# A helical minibinder against a Parabacteroides DUF86 protein

A lone phenylalanine marks one end of this site on the DUF86 domain-containing protein from Parabacteroides. Beside it stretches a nonpolar patch of isoleucine, leucine and alanine, bordered by polar and charged side chains. A 79-residue minibinder lays two helices against this surface. All structures and binding outcomes here are computed predictions, and none has been measured.

Target sequence: MFDKNRIIDRCEQVVESIDLILHWSEAINTPEEFLLSPDSVLVFDGCVMRLQIIGESIKKIDDQTNGELLLSFPDVPWRKIIGLRNIISHEYSSIDEAIIFAIIKQSLLPWKSNVLRIITSLQ

Starting binder: NDEEEKFFDYIIKAAERLFDKLKEAKKSGSSDEDIEIFADLVELLMEIASKVKIEGDQAEKLKKRFERLVEAYEEFMAQ

The predicted pose of the binder on its target:
């Protein structure tokens, strides 16, 4: 039995991080735009940092629910999101602008939608 | 259209580059854990690509390139 309020707080942190990434990157329309200026490189680094935080938070949610909660939401590749944390920590040079761009444009909104569904399910 | 085709092309190229790094890591004797890290990212990108709908003039060529990537990846991981 897990503490629902702690899980909800972690889910809200995930939603906040997704919203920050989407906000910071809203003007980025191609991967190369991350590289055009020191300001856009800072946006890239912030997005990568938030993806690592998302991975860490998802890992903690999974651990604190004994691997049972996230199984109810199979449309999101939770294990691979947790894996982003490891890649960012250990193989940062392998994370480039195309990878981050793909995640931002295709994955973050579905992830957010499912995390919001988790929150609703616990209330 | 051109924008979805460009996005799809970006994803495939990124996945191909990471697959090359995965192959090099295995050849150089990296740990199974390190290899799994690269494999997870390649698989994530392939999943993203599979959800992008493309309809332009280059769509069939790009889809075949993606299919070849998936086949090569699965073959590599099975050995």
């Amino acid at each position: 039995m897990f503490d629902k309020n702690r899980i909800i707080d972690r889910c809200e942190q995930v939603v906040e991080s997704i919203d920050l990434i989407l906000h910071w990157s809203e003007a980025i329309n191609t991967p190369e735009e991350f590289l055009l200026s020191p300001d856009s490189v800072l946006v890239f680094d912030g997005c990568v940092m938030r993806l690592q935080i998302i991975g860490e938070s998802i890992k903690k949610i999974d651990d604190q629910t004994n691997g049972e909660l996230l199984l109810s939401f199979p449309d999101v590749p939770w294990r691979k999101i947790i894996g982003l944390r490891n890649i960012i920590s250990h193989e940062y040079s392998s994370i480039d602008e195309a990878i981050i761009f793909a995640i931002i444009k295709q994955s973050l909104l579905p992830w957010k939608s499912n995390v919001l569904r988790i929150i609703t399910s616990l209330q | 259209n051109d924008e979805e085709e460009k996005f799809f092309d970006y994803i495939i190229k990124a996945a191909e580059r990471l697959f090359d790094k995965l192959k090099e890591a295995k050849k150089s004797g990296s740990s199974d854990e390190d290899i799994e890290i690269f494999a997870d990212l390649v698989e994530l990108l392939m999943e993203i690509a599979s959800k992008v709908k493309i309809e332009g003039d280059q769509a069939e060529k790009l889809k075949k390139r993606f299919e070849r990537l998936v086949e090569a990846y699965e073959e590599f991981m099975a050995q």

The target's patch comprises L84, I87, I99, A102 and I103, next to F101. Its rim carries basic R79 and K80 and acidic E32, E91 and D96. Every swap is made in the binder, and each variant is built from, and compared with, the best design so far.

## The charged rim

E43L replaces a helix 2 glutamate that lies against the target's K80 and forms a salt bridge with it. Predicted affinity is far lower, and E43 stays. Leucine still touches the lysine but cannot pair with its charge, which suggests that the salt bridge is the valuable part of this contact.

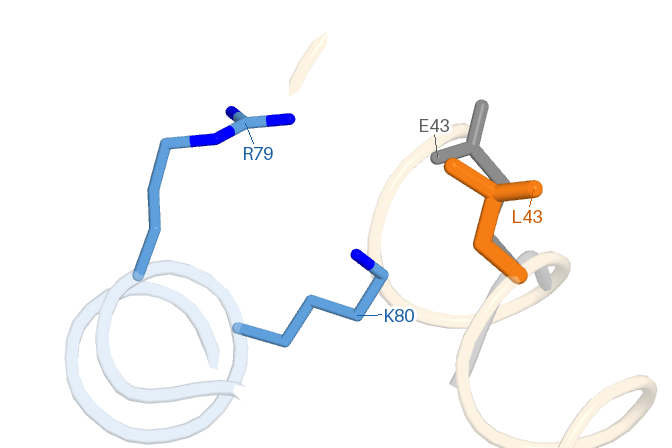
E43L beside target R79 and K80, with the old side chain in gray, the new one in orange and target residues in blue. Only one of the repeated predictions is pictured each time, with dashes for its possible hydrogen bonds; the discussion ignores those that don't recur across predictions.

On helix 1, Y10F removes the hydroxyl from a tyrosine that rests on target P31 and E32 and hydrogen-bonds to the latter. The variant scores below the starting design and is dropped. Phenylalanine keeps P31 and reaches A98 but lets go of E32. Leaving that glutamate without a polar partner may account for the cost.

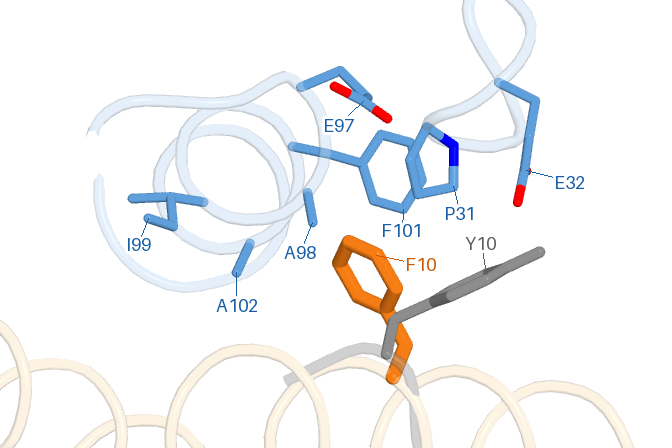
Y10F near target P31, E32 and A98.

## The nonpolar patch and its border

L44I moves the branch point of a helix 2 side chain that contacts target K80, L84 and I103. Predicted affinity decreases, so leucine remains. Isoleucine misses L84, and contacts shift elsewhere: the binder's Y10 loses E32, while its D34 gains a hydrogen bond to target H90. The two side chains are equal in size, so shape is the likely cause.

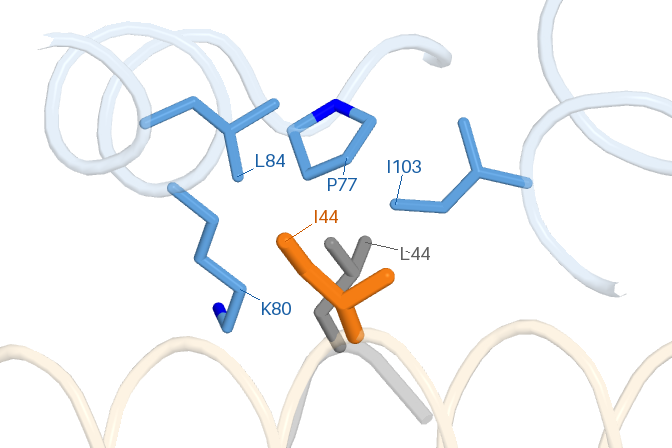
L44I among target P77, K80, L84 and I103.

I37D puts a carboxylate on helix 2 where isoleucine leans against target N86 and I87. Predicted affinity increases greatly, and this becomes the best design so far. Aspartate preserves both contacts and adds a hydrogen bond to N86, while the binder's L41 gains target L84. The likely advantage is that the asparagine now has a polar partner, which a hydrocarbon could never be.

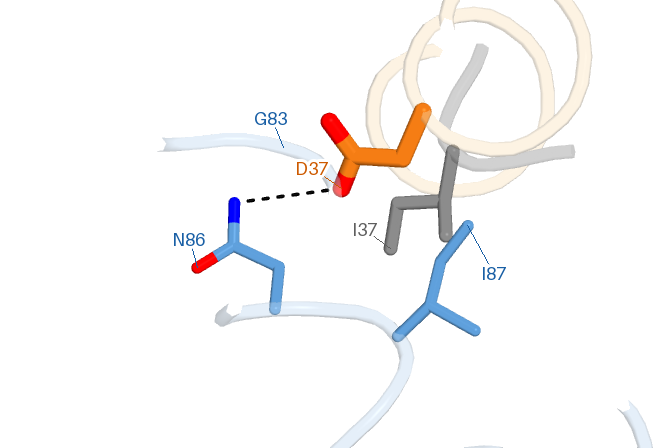
I37D facing target G83, N86 and I87.

One turn along, L41F enlarges a residue seated on target L84, I87 and I99. The swap is predicted to destabilize the complex severely and is discarded. The ring keeps those neighbors and adds I95, but the binder's L44 loses I103. Extra bulk probably disturbs the surrounding fit, even as it touches more of the target.

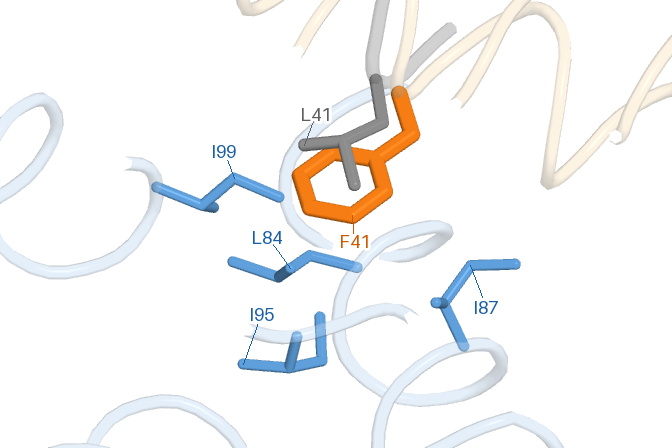
L41F against target L84, I87, I95 and I99.

## The flanks of the two helices

F7A+R17Q+E47D shortens three side chains. F7 lies across target F101, A102, K105 and Q106, R17 forms a salt bridge with D96, and E47 only grazes P77 and K80. The variant scores far below the best design so far and is set aside. A7 merely brushes Q106, Q17 hardly reaches D96, and D47 has no lasting partner. The lost aromatic packing and salt bridge are both plausible causes, though their shares cannot be separated.

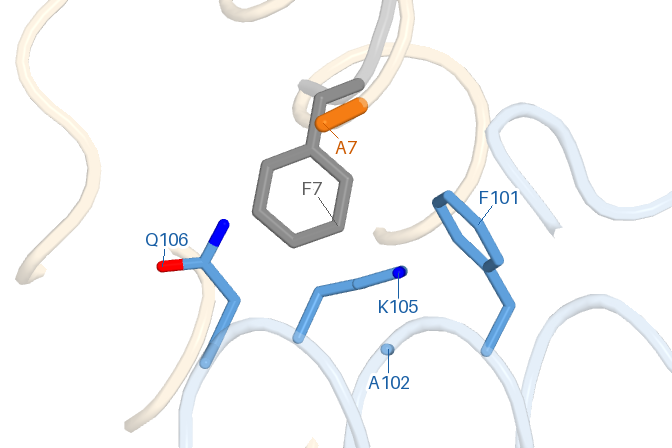
F7A opposite target F101, A102, K105 and Q106.

F38Y adds a hydroxyl to a helix 2 ring that touches target E91 and S94. Predicted affinity is essentially unchanged, and F38 is retained. Tyrosine meets I87 and hydrogen-bonds to E91, which also gains a salt bridge from the binder's K21. These polar bonds may do little more than replace bonds to water.

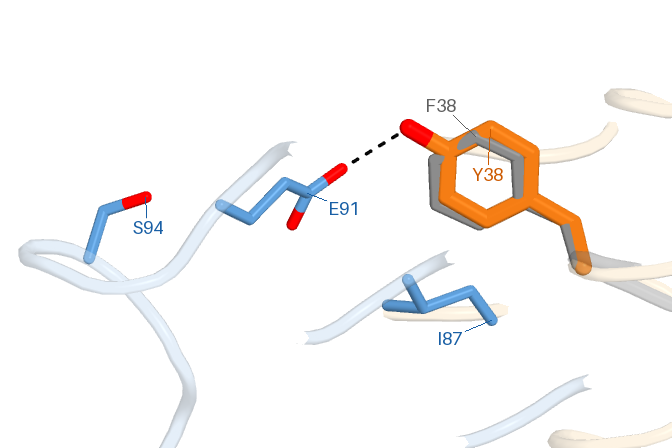
F38Y with target I87, E91 and S94.

Y10Q+L45F+V52I alters the tyrosine at target P31 and E32, a helix 2 leucine on I99, and a loop valine that skims Q106. Predicted affinity decreases sharply, and none of the swaps is kept. Q10 preserves the hydrogen bond to E32, I52 makes no persistent contact, and F45 spreads over I99, A102 and I103. Meanwhile the binder's L44 loses I103 and its I48 loses A102. The ring may be displacing its neighbors, although the other swaps could contribute.

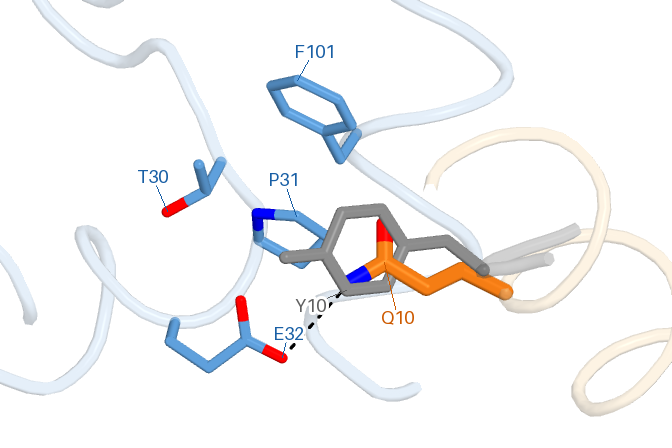
Y10Q near target T30, P31, E32 and F101.

L18H brings a polar ring to a helix 1 position that sits on target I99. Predicted affinity is lower, so L18 stays. Histidine touches both I99 and S94, and the binder's E47 gains a salt bridge to K80, but L41 slips off target L84. A flat ring probably suits this aliphatic surface less well than leucine does.

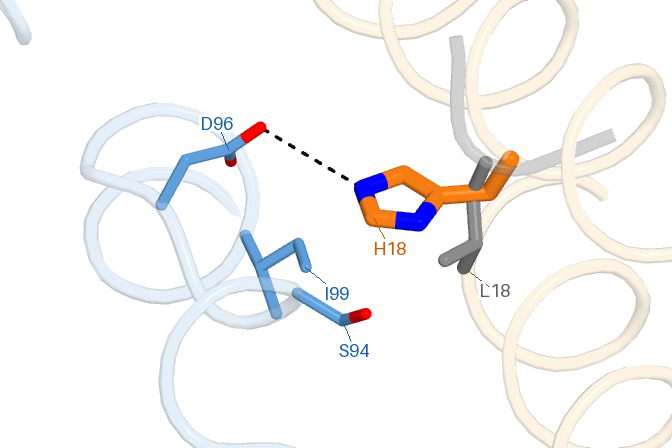
L18H beside target S94, D96 and I99.

## Around the target's E91 and S94

K21E reverses the charge of a helix 1 lysine lying against target S94. The variant scores level with the best design so far and is not adopted. Glutamate keeps the contact and adds a hydrogen bond to the serine. Since this partner is neutral, the sign of the charge may matter little.

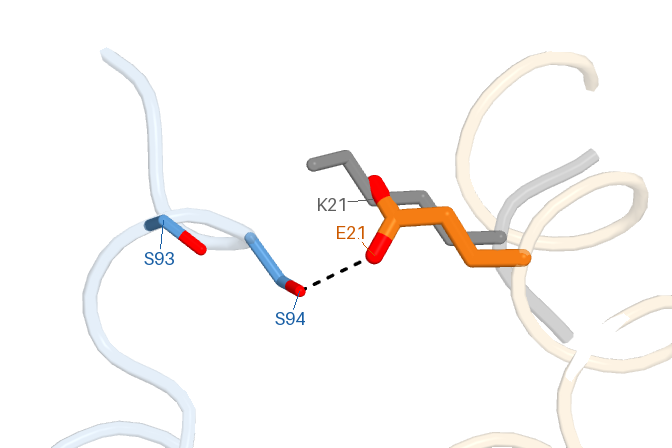
K21E next to target S93 and S94.

F38Q trades the ring on target E91 and S94 for an amide. Predicted affinity holds steady, and phenylalanine remains. Glutamine makes only glancing contact with I87, so the ring's packing appears to contribute little. A residue can sit in the interface without doing much to support it.

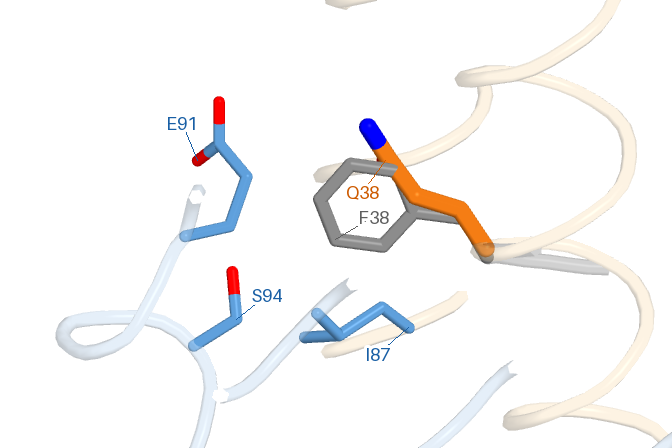
F38Q near target I87, E91 and S94.

D34K changes a helix 2 aspartate that lies close to the similarly charged target E91. The swap is predicted to stabilize the complex and joins I37D in the best design so far. Lysine rests against E91 and forms a salt bridge with it. Turning repulsion into attraction is the likely gain, apparently outweighing a lost salt bridge between the binder's E36 and target R79.

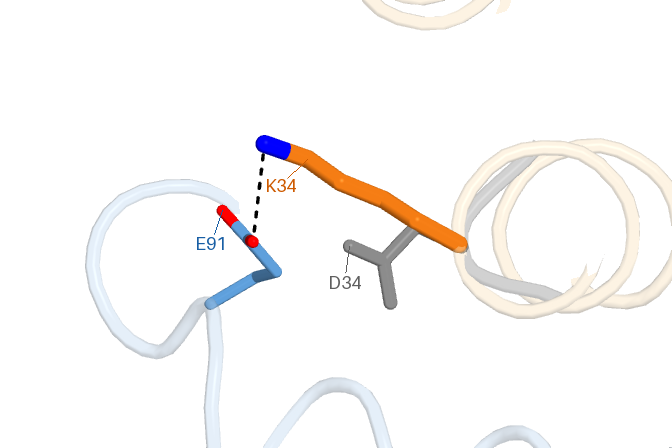
D34K facing target E91.

## Along helix 2 and across to the target's E32

Y10F+F38Q+I48F combines two earlier swaps with a larger residue on helix 2. Beforehand, Y10 engages target P31 and E32, F38 touches I87, E91 and S94, and I48 covers A102, I103 and Q106. Predicted affinity is much lower, and the set is rejected. F10 loses the hydrogen bond to E32, Q38 makes one to S94, and F48 extends to S107. The binder's I11, L41 and L44 each lose contact with part of the patch. That pattern suggests crowding by F48, though this swap is not tested alone.

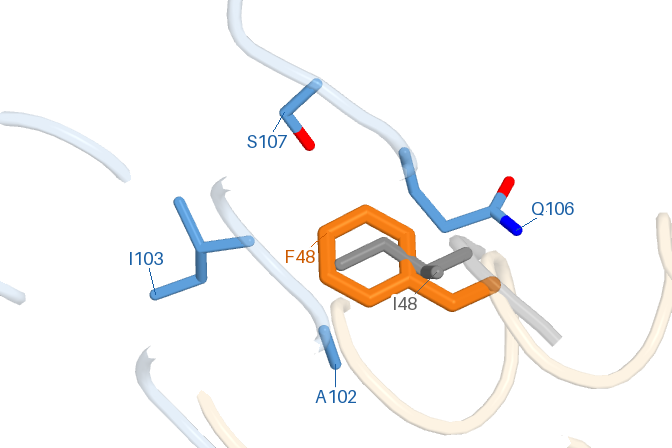
I48F against target A102, I103, Q106 and S107.

K34R+L41I+K51R makes conservative changes to the lysine paired with target E91, the leucine on L84 and I87, and a helix 2 lysine with no regular partner. The variant scores below the best design so far and goes no further. R34 and I41 keep the same partners, and R51 adds a hydrogen bond to the backbone of Q106. The contacts do not explain the decline.

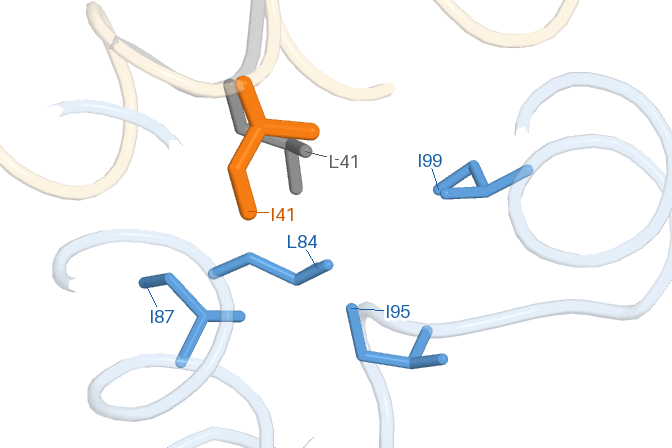
L41I among target L84, I87, I95 and I99.

Y10D+L45M+E47D replaces the tyrosine on target P31 and E32, the leucine on I99, and the glutamate at the fringe of P77 and K80. Predicted affinity is higher, and all three swaps are carried forward. M45 spans I99 and I103, and D47 forms a salt bridge with K80. D10 sits near the like charge of E32, but the binder's K6 now pairs with that glutamate, and E36 regains target R79. Flexible methionine packing and the new ion pairs may outweigh the repulsion, but no single swap can take the credit.

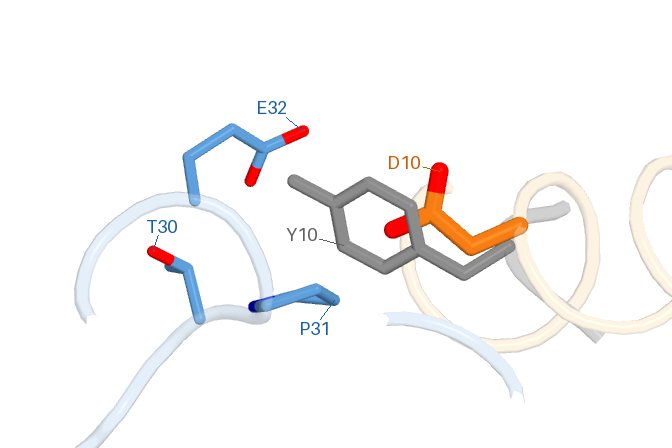
Y10D beside target T30, P31 and E32.

## The face of helix 1 and the edge at the target's Q106

I11T places a smaller, polar residue where helix 1 meets target A102. Predicted affinity is about the same, and I11 is kept. Threonine scarcely reaches the alanine, while the binder's K6 picks up target T30. The isoleucine contact seems to be minor or easily offset.

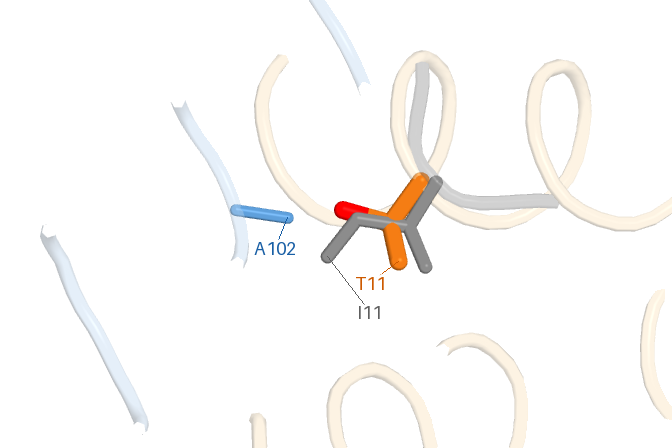
I11T opposite target A102.

K21R exchanges a lysine that by now only brushes target S93 and S94. The variant scores on a par with the best design so far, which stands. Arginine is just as loosely engaged with S94, consistent with a peripheral position. The salt bridge from the binder's E36 to target R79 disappears without evident cost.

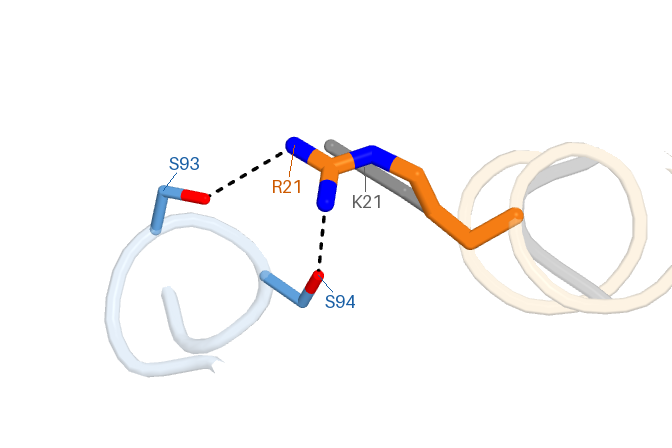
K21R near target S93 and S94.

L18F substitutes an aromatic ring for the leucine on target I99. Predicted affinity decreases, and leucine again stays. Phenylalanine adds I87 and S94, but among several shifts elsewhere, the binder's L44 loses target I103. With both a polar and a nonpolar ring disfavored here, size and shape are a likelier explanation than polarity alone.

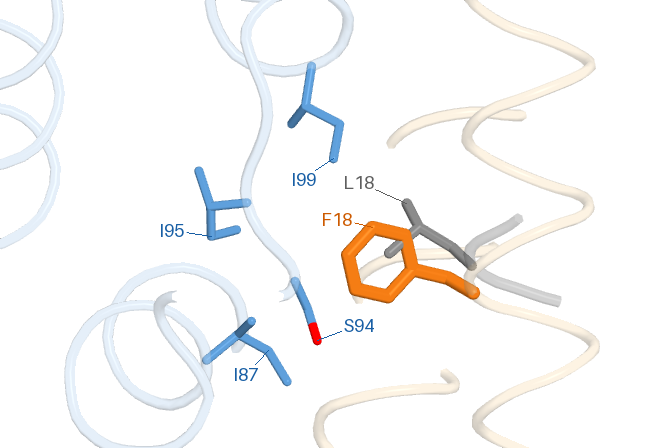
L18F with target I87, S94, I95 and I99.

K51S trims a helix 2 lysine that has no consistent contact with the target. Predicted affinity shows no clear change, and the swap is left out. Serine lightly touches Q106, so neither residue seems engaged enough to matter.

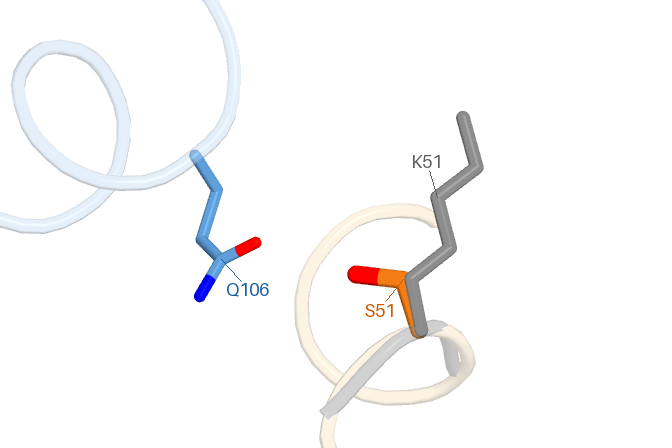
K51S beside target Q106.

## The assembled interface

The best design overall carries Y10D+D34K+I37D+L45M+E47D. Its predicted affinity is far higher than that of the starting design, and its interface is modelled with confidence.

Final binder: NDEEEKFFDDIIKAAERLFDKLKEAKKSGSSDEKIEDFADLVELMMDIASKVKIEGDQAEKLKKRFERLVEAYEEFMAQ

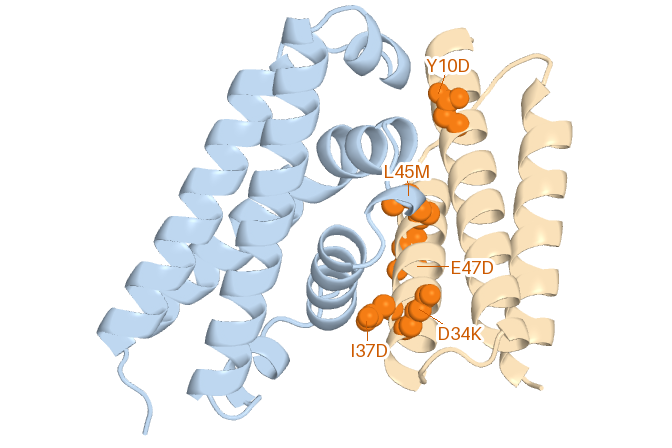
The final complex, with the target in pale blue, the binder in pale orange and the side chains that differ from the start as orange spheres.

Over the target's nonpolar patch, the predictions favor aliphatic binder residues: leucine at 18, 41 and 44, isoleucine at 48, and methionine at 45. The evidence for the last two comes only from combined swaps, as does the case for keeping aromatic F7 against target F101 and basic R17 against D96.

Around the patch, they favor complementary polar groups. The clearest cases are aspartate at 37 to hydrogen-bond with target N86, glutamate at 43 to pair with K80, and lysine at 34 to pair with E91. Binder D40 and D47 extend the acidic face toward target R79 and K80, and target E32 appears to want a polar partner, whether Y10 or K6. Binder positions 11, 21, 38 and 51 tolerate the single swaps tried.

The predictions argue against rings at 18 and 41, and probably at 45 and 48, against isoleucine at 44, and against a nonpolar residue at 43 or an acid at 34. On this target, they favor side chains that fit alongside their neighbors over larger ones that reach farther at those neighbors' expense.